Designing a minibinder for a bacterial HU family DNA-binding protein

Target, the HU family protein: MPITKKEFIKQLAEKMETNEKETEKWVEAYTQTLIDIFKTGEGVTITGLGGFHVSYGYGKTMKFKFNPSQKIKKMMGWSSTFKGDV

Starting binder, 94 residues: GKEEEEDEELEEFKEFLEFFLFQMMLMRETLIKFMKELGFSKKEIKEGIRGFLGQVAPIFKAMLKNYGLDYDDFKEYFDEDDIDEELEEEEKKQ

A model of the two together, with the target as the first chain:
């Protein structure tokens, strides 16, 4: 089952104990804030996930880059916290 | 492994996984909206999202494999099927 924006908002509203319209306002504000930051050419760091960067050049090229956090690297099995096989 | 420590670690990972997928969905929506604002076509937006998902999916697969979970149960999060519905929102005014 794909998770659409609509389904995501429904689930988030339940966790927030509020209605979907209020939740959608939060999501729209959040996504627009990220867009405004990306328009300046800067990246965004989300604690626990890592860094998100967008670069674009001539000819409508856009490249998205995700630099995973150490927490994610540990969960992937890449960190030095591996005991036996590393 | 049937020890309580393994169950707690797996449960904590599943909670983080929900957070991870939640944030990835938000980022996907952000990128779709950003490319729309920049005047990208539907085809260009789908290509951009495929690139985004192509960076995220290997990381997600590696985490699932490390915790013994099945990627097939989560494949839908990396599907492009709903992009057309979101792009229709730019036409919803009329």

Binder helix 1 lies along a largely hydrophobic target surface that includes F8, Y30, L34, F38, L49 and F64, bordered by charged residues. Helix 2 meets the target's F64–F66 strand and helical M75 and M76, while helix 3 touches the target's N-terminus.

All structures, and all verdicts on whether binding rises, falls or holds, are computed rather than measured. Each round modifies the best design so far, called the reference. Residues below belong to the binder unless marked as the target's.

1. Problem: What do F20L and E37D in helix 1 do? Solution: They are disfavored by the calculation and dropped. The smaller L20 keeps target L49 but loses target I72, while D37 preserves the salt bridge to target K39. M24 also loses target F52 and F66, so thinner hydrophobic packing is a plausible cause.

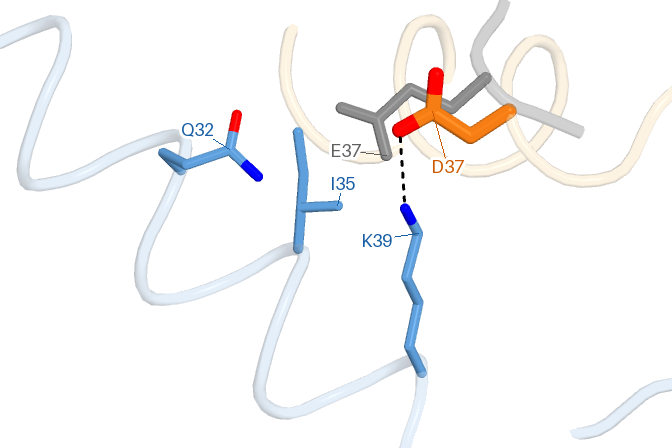
E37D near target Q32, I35 and K39, with the old side chain gray, the new one orange and target residues blue. Throughout, dashed lines are the polar contacts of just the one model drawn; a bond that most other predictions lack is treated as absent in the text.

2. Problem: How do F19V in helix 1 and E76I in helix 3 fare? Solution: Predicted binding is about the same, and the reference stays. V19 gives up target L49, while I76 extends from target P2 to M1 and I3. The changes may offset each other, or both may matter little.

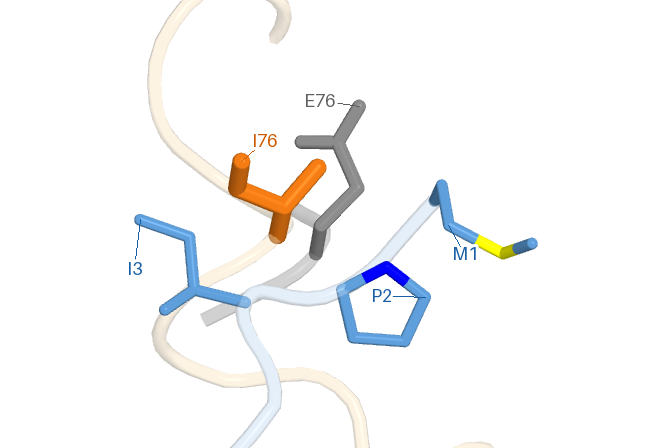
E76I beside target M1, P2 and I3.

3. Problem: What follows from F22I and M25Y in helix 1? Solution: They are expected to enhance affinity, and both enter the reference. I22 retains target F8 and adds target K15. Where methionine rested against target I3 and T4, Y25 contacts target I3, K5 and F8 and hydrogen-bonds to the target's I3–K5 backbone. A ring with a polar tip plausibly suits this mixed surface, though neither substitution is tested alone.

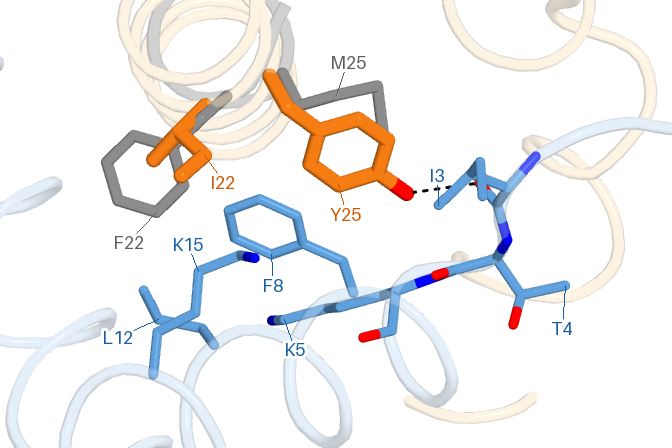
M25Y and F22I with target I3, T4, K5, F8, L12 and K15.

4. Problem: What happens with T30I in helix 1 and I59V in helix 2? Solution: The result is a far poorer predicted binder and is discarded. I30 keeps target T31, L34 and F38 and adds target Y30; the shorter V59 loses target P68. Y25 also loses hydrogen bonds to target I3 and T4. Extra bulk at 30 may displace helix 1, but the contacts do not clearly explain so large a drop.

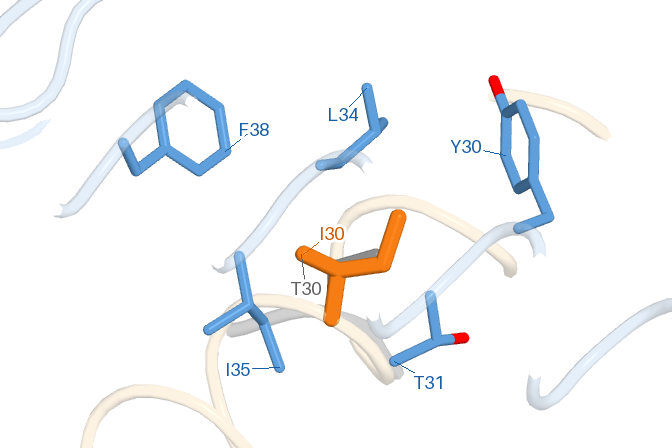
T30I among target Y30, T31, L34, I35 and F38.

5. Problem: How do E18Q and Y25M in helix 1 compare with the reference? Solution: They are expected to reduce affinity and are not kept. Neutral Q18 forfeits the salt bridge to target K15. M25 touches only target K5, without tyrosine's hydrogen bonds or broader packing. Either loss could be responsible.

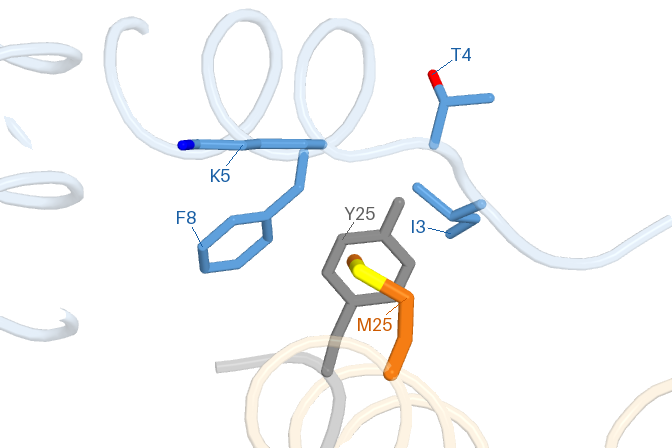
Y25M beside target I3, T4, K5 and F8.

6. Problem: What comes of E18Y in helix 1 and F52H in helix 2? Solution: The calculation disfavors them, so the reference stands. Y18 loses target K15, and H52, replacing a phenylalanine with no stable contact in the reference, only grazes target F52 and F64. The missing salt bridge is again a suspect.

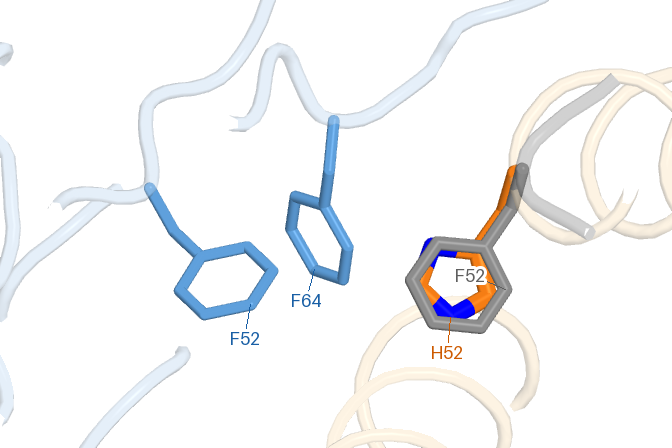
Binder F52H near target F52 and F64.

7. Problem: What do M35L in helix 1 and F52M in helix 2 change? Solution: Expected affinity holds, and neither is adopted. Leucine takes over methionine's contact with target M62, and M52 reaches target F64. F34 and F40 lose target M62, suggesting that hydrophobic packing is merely redistributed.

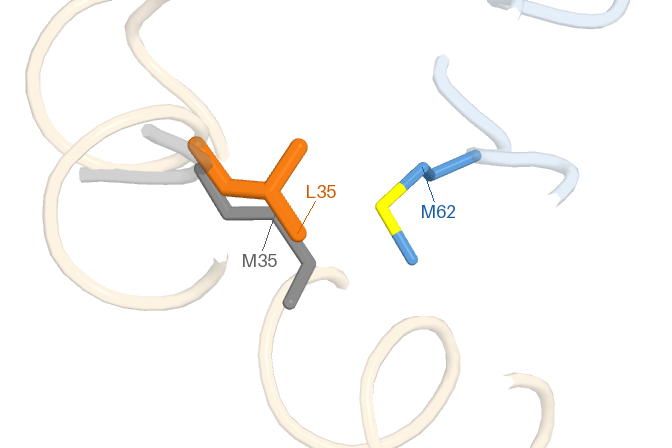
M35L beside target M62.

8. Problem: How does the design respond to F40D, in the loop after helix 1, and E76S? Solution: Predicted binding is similar, and the reference remains. D40 abandons target K60, T61 and M62, and the links from G39 and E44 to target K60 vanish, so this edge seems dispensable. S76 keeps the hydrogen bond to target I3, which joins two backbones and needs no particular side chain.

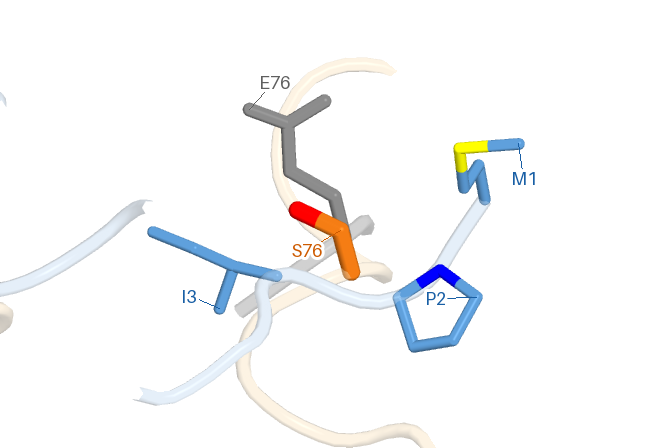
E76S with target M1, P2 and I3.

9. Problem: What about E44K in helix 2 with E76Q? Solution: The calculation is indifferent, and both are set aside. Reversing the charge at 44 removes the salt bridge to target K60, while Q76 preserves glutamate's contacts with target P2 and I3. That salt bridge appears to contribute little.

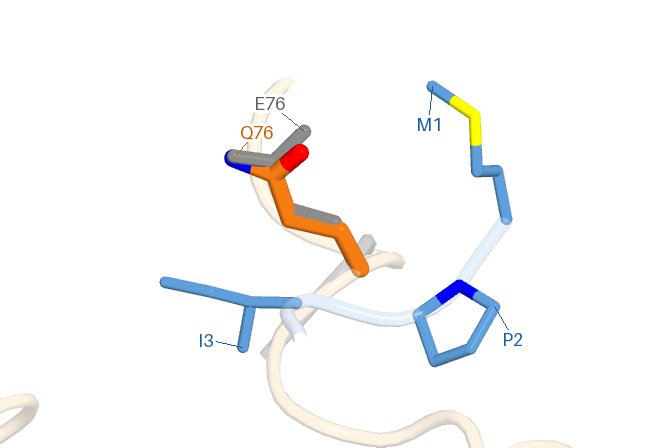
E76Q near target M1, P2 and I3.

10. Problem: Where do F19M and the helix 2 substitution Q55R lead? Solution: Modelled affinity is essentially unchanged, so neither carries forward. M19 supplies a hydrophobic contact with target L49, as phenylalanine does. R55 keeps the hydrogen bond to the backbone of target F64 but loses the one to target F66, at no evident cost.

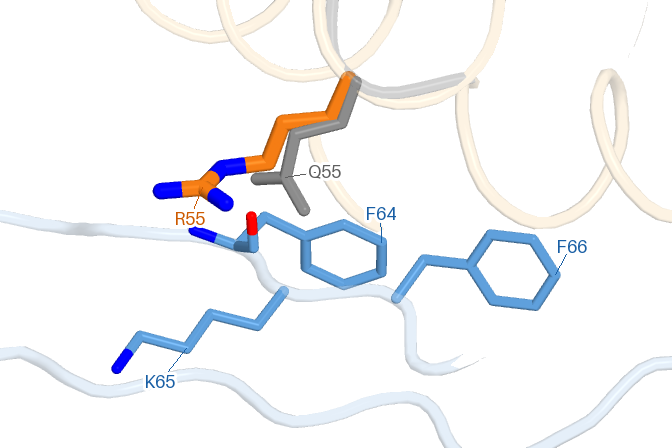
Q55R alongside target F64, K65 and F66.

11. Problem: What is the effect of F19W and E76M? Solution: Predicted binding stays level, and the reference is retained. The larger W19 spreads from target L49 onto I46 and G48, although F16 loses target L49. M76 still lies against target P2 and I3, without the backbone hydrogen bond. Broader coverage at 19 brings no net gain in this pairing.

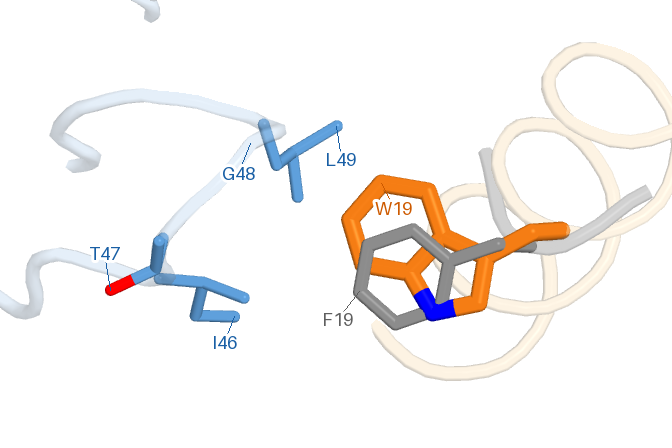
F19W with target I46, T47, G48 and L49.

12. Problem: How do D79S in a loop and D82L in helix 4 fare? Solution: They are neutral in the calculation and are not kept. Both positions still touch target P2, and L82 adds target T4. Y25 loses its hydrogen bonds to target I3 and T4, hinting that these are not essential.

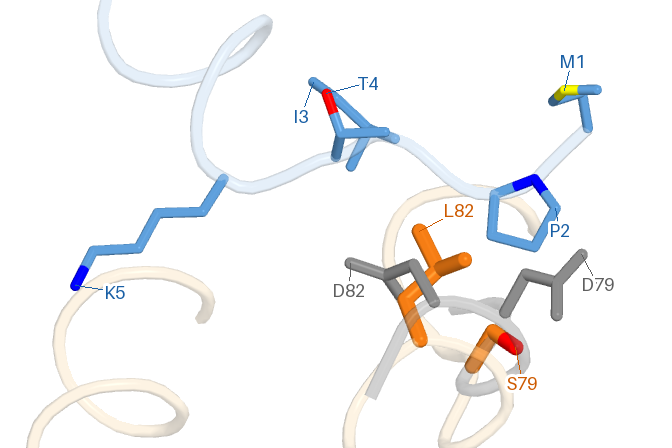
D82L and D79S near target M1, P2, I3, T4 and K5.

13. Problem: What results from Y25F and E44R? Solution: Expected affinity is about equal, leaving the reference in place. Lacking a hydroxyl, F25 loses the hydrogen bonds to the target backbone but still fits against target I3, K5 and F8. R44 gives up the salt bridge to target K60. The ring at 25 probably matters more than its polar tip.

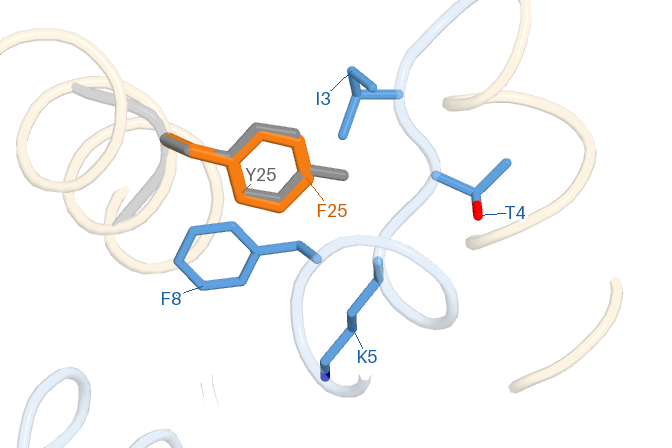
Y25F beside target I3, T4, K5 and F8.

14. Problem: What do L26Y and K33G in helix 1 do? Solution: They are expected to reduce affinity sharply and are discarded. L26 nestles among target F8, W26, V27 and Y30, whereas tyrosine retains only target F8. G33 loses the salt bridge to target E28 and the hydrogen bond to target Q32, and E18 parts from target K15. Tyrosine may fit the pocket poorly and glycine may weaken the helix; their effects cannot be separated.

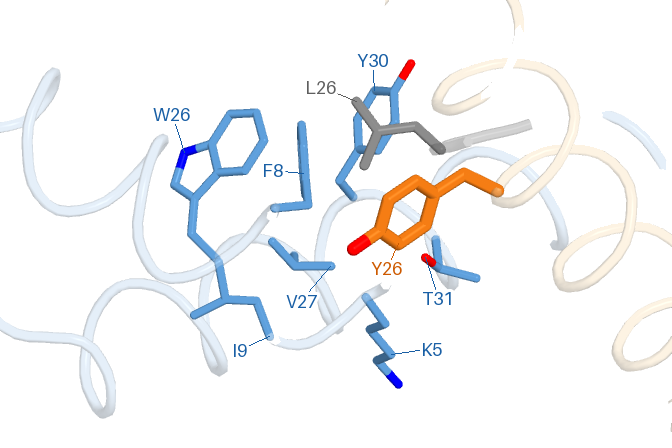
L26Y among target K5, F8, I9, W26, V27, Y30 and T31.

15. Problem: How does F19Q combine with F52M? Solution: The pair gives a comparable predicted binder and is not adopted. Polar Q19 leaves target L49, while M52 again reaches target F64. Together with the earlier rounds, this suggests that position 19 is permissive.

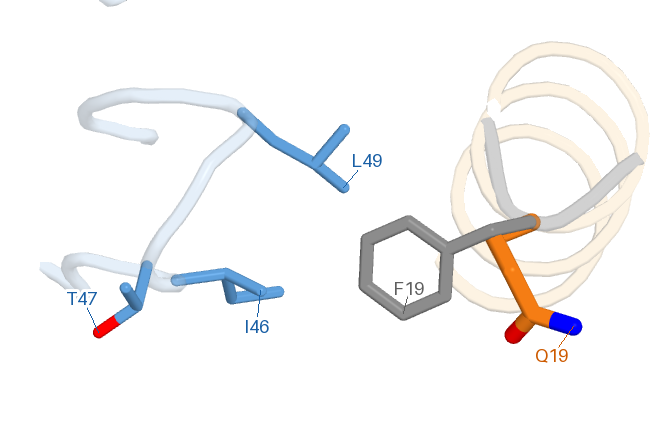
F19Q near target I46, T47 and L49.

16. Problem: What happens with L31I in helix 1 and G39L in the following loop? Solution: Computed binding hardly moves, and the reference stays. I31, the same size as leucine, maintains contact with target F64. L39 loses glycine's backbone hydrogen bond to target K60, another sign that this edge matters little.

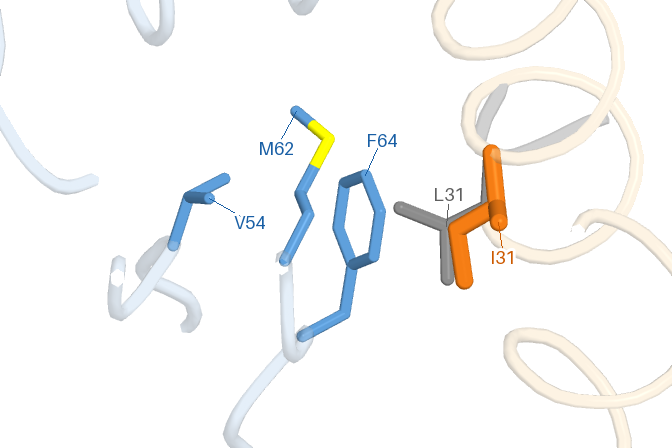
L31I with target V54, M62 and F64.

17. Problem: What follows from F13L in helix 1 and D79M? Solution: The calculation shows no clear preference, so neither is retained. The smaller L13 only brushes target M75, and M79 loses target P2. Both original contacts appear peripheral.

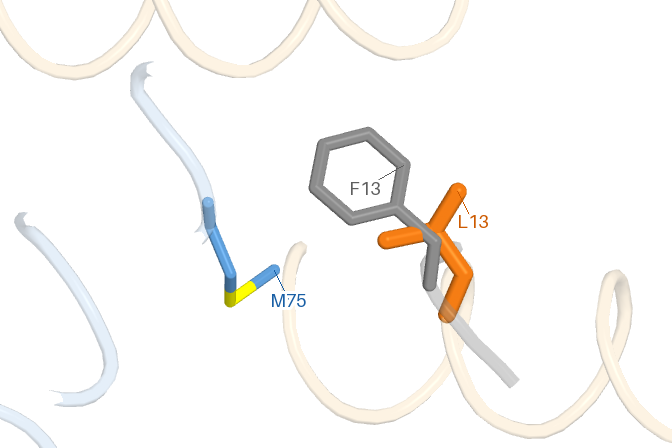
F13L beside target M75.

18. Problem: How do V56M in helix 2 and E76D fare? Solution: They are favored by the calculation, and both join the reference. Valine scarcely reaches target F66, whereas the longer methionine settles against its ring. D76 keeps its links to target P2 and I3 and adds contact with target M1, including a hydrogen bond to its backbone. Y77 also gains a hydrogen bond to target Q11. Either substitution could account for the gain.

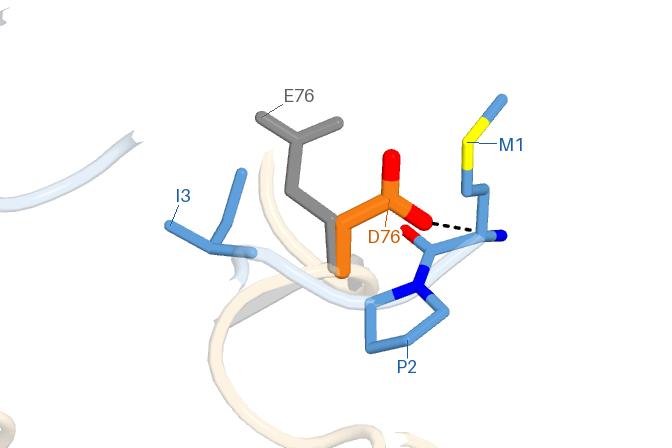
E76D with target M1, P2 and I3.

19. Problem: What comes of E29Q and L31W in helix 1? Solution: They make a poorer predicted binder and are dropped. Q29 only skims target K5, against which glutamate rests, while W31 extends from target F64 to F38 and V54. Despite the added contacts, tryptophan may crowd the interface, or removing a negative charge near a lysine may be costly.

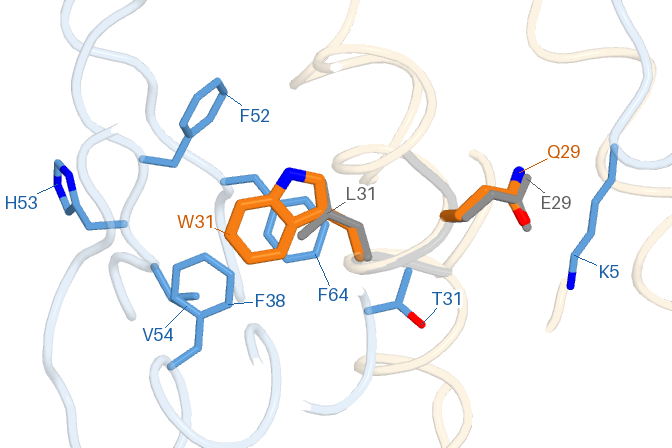
L31W and E29Q with target K5, T31, F38, F52, H53, V54 and F64.

The best design overall comes from round 18 and carries F22I, M25Y, V56M and E76D. It is a far better predicted binder than the start, with a confidently modelled interface.

Final sequence: GKEEEEDEELEEFKEFLEFFLIQMYLMRETLIKFMKELGFSKKEIKEGIRGFLGQMAPIFKAMLKNYGLDYDDFKDYFDEDDIDEELEEEEKKQ

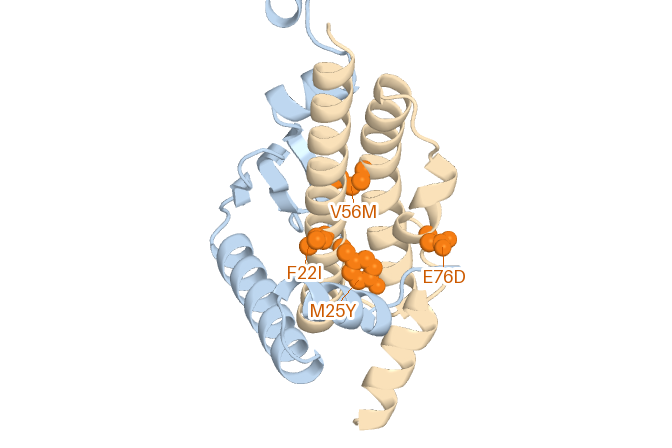
The final complex, with the target pale blue, the binder pale orange and side chains that differ from the start as orange spheres.

For this target, the predictions favor a closely fitted hydrophobic face on helix 1. F16 and F20 cover target L49 and I72; I22, an aromatic residue at 25 and L26 gather around target F8; and M27, T30, L31 and F34 line the patch around target F38 and F64. On helix 2, the favored design sets nonpolar M56, I59 and M63 against the target's F66 and M76 region.

Around this core, the predictions favor complementary charges, with E18 facing target K15, E29 near target K5 and K33 facing target E28, plus a short acidic residue at 76 beside the target's N-terminus. Positions 13, 19, 35, 39, 40, 44, 55, 79 and 82 appear tolerant of the substitutions tried.

Because substitutions come in pairs, the cautions are inferences: avoid extra bulk at 26, 30 and 31, smaller side chains at 20 and 59, glycine at 33, and loss of the negative charge at 18 or 29.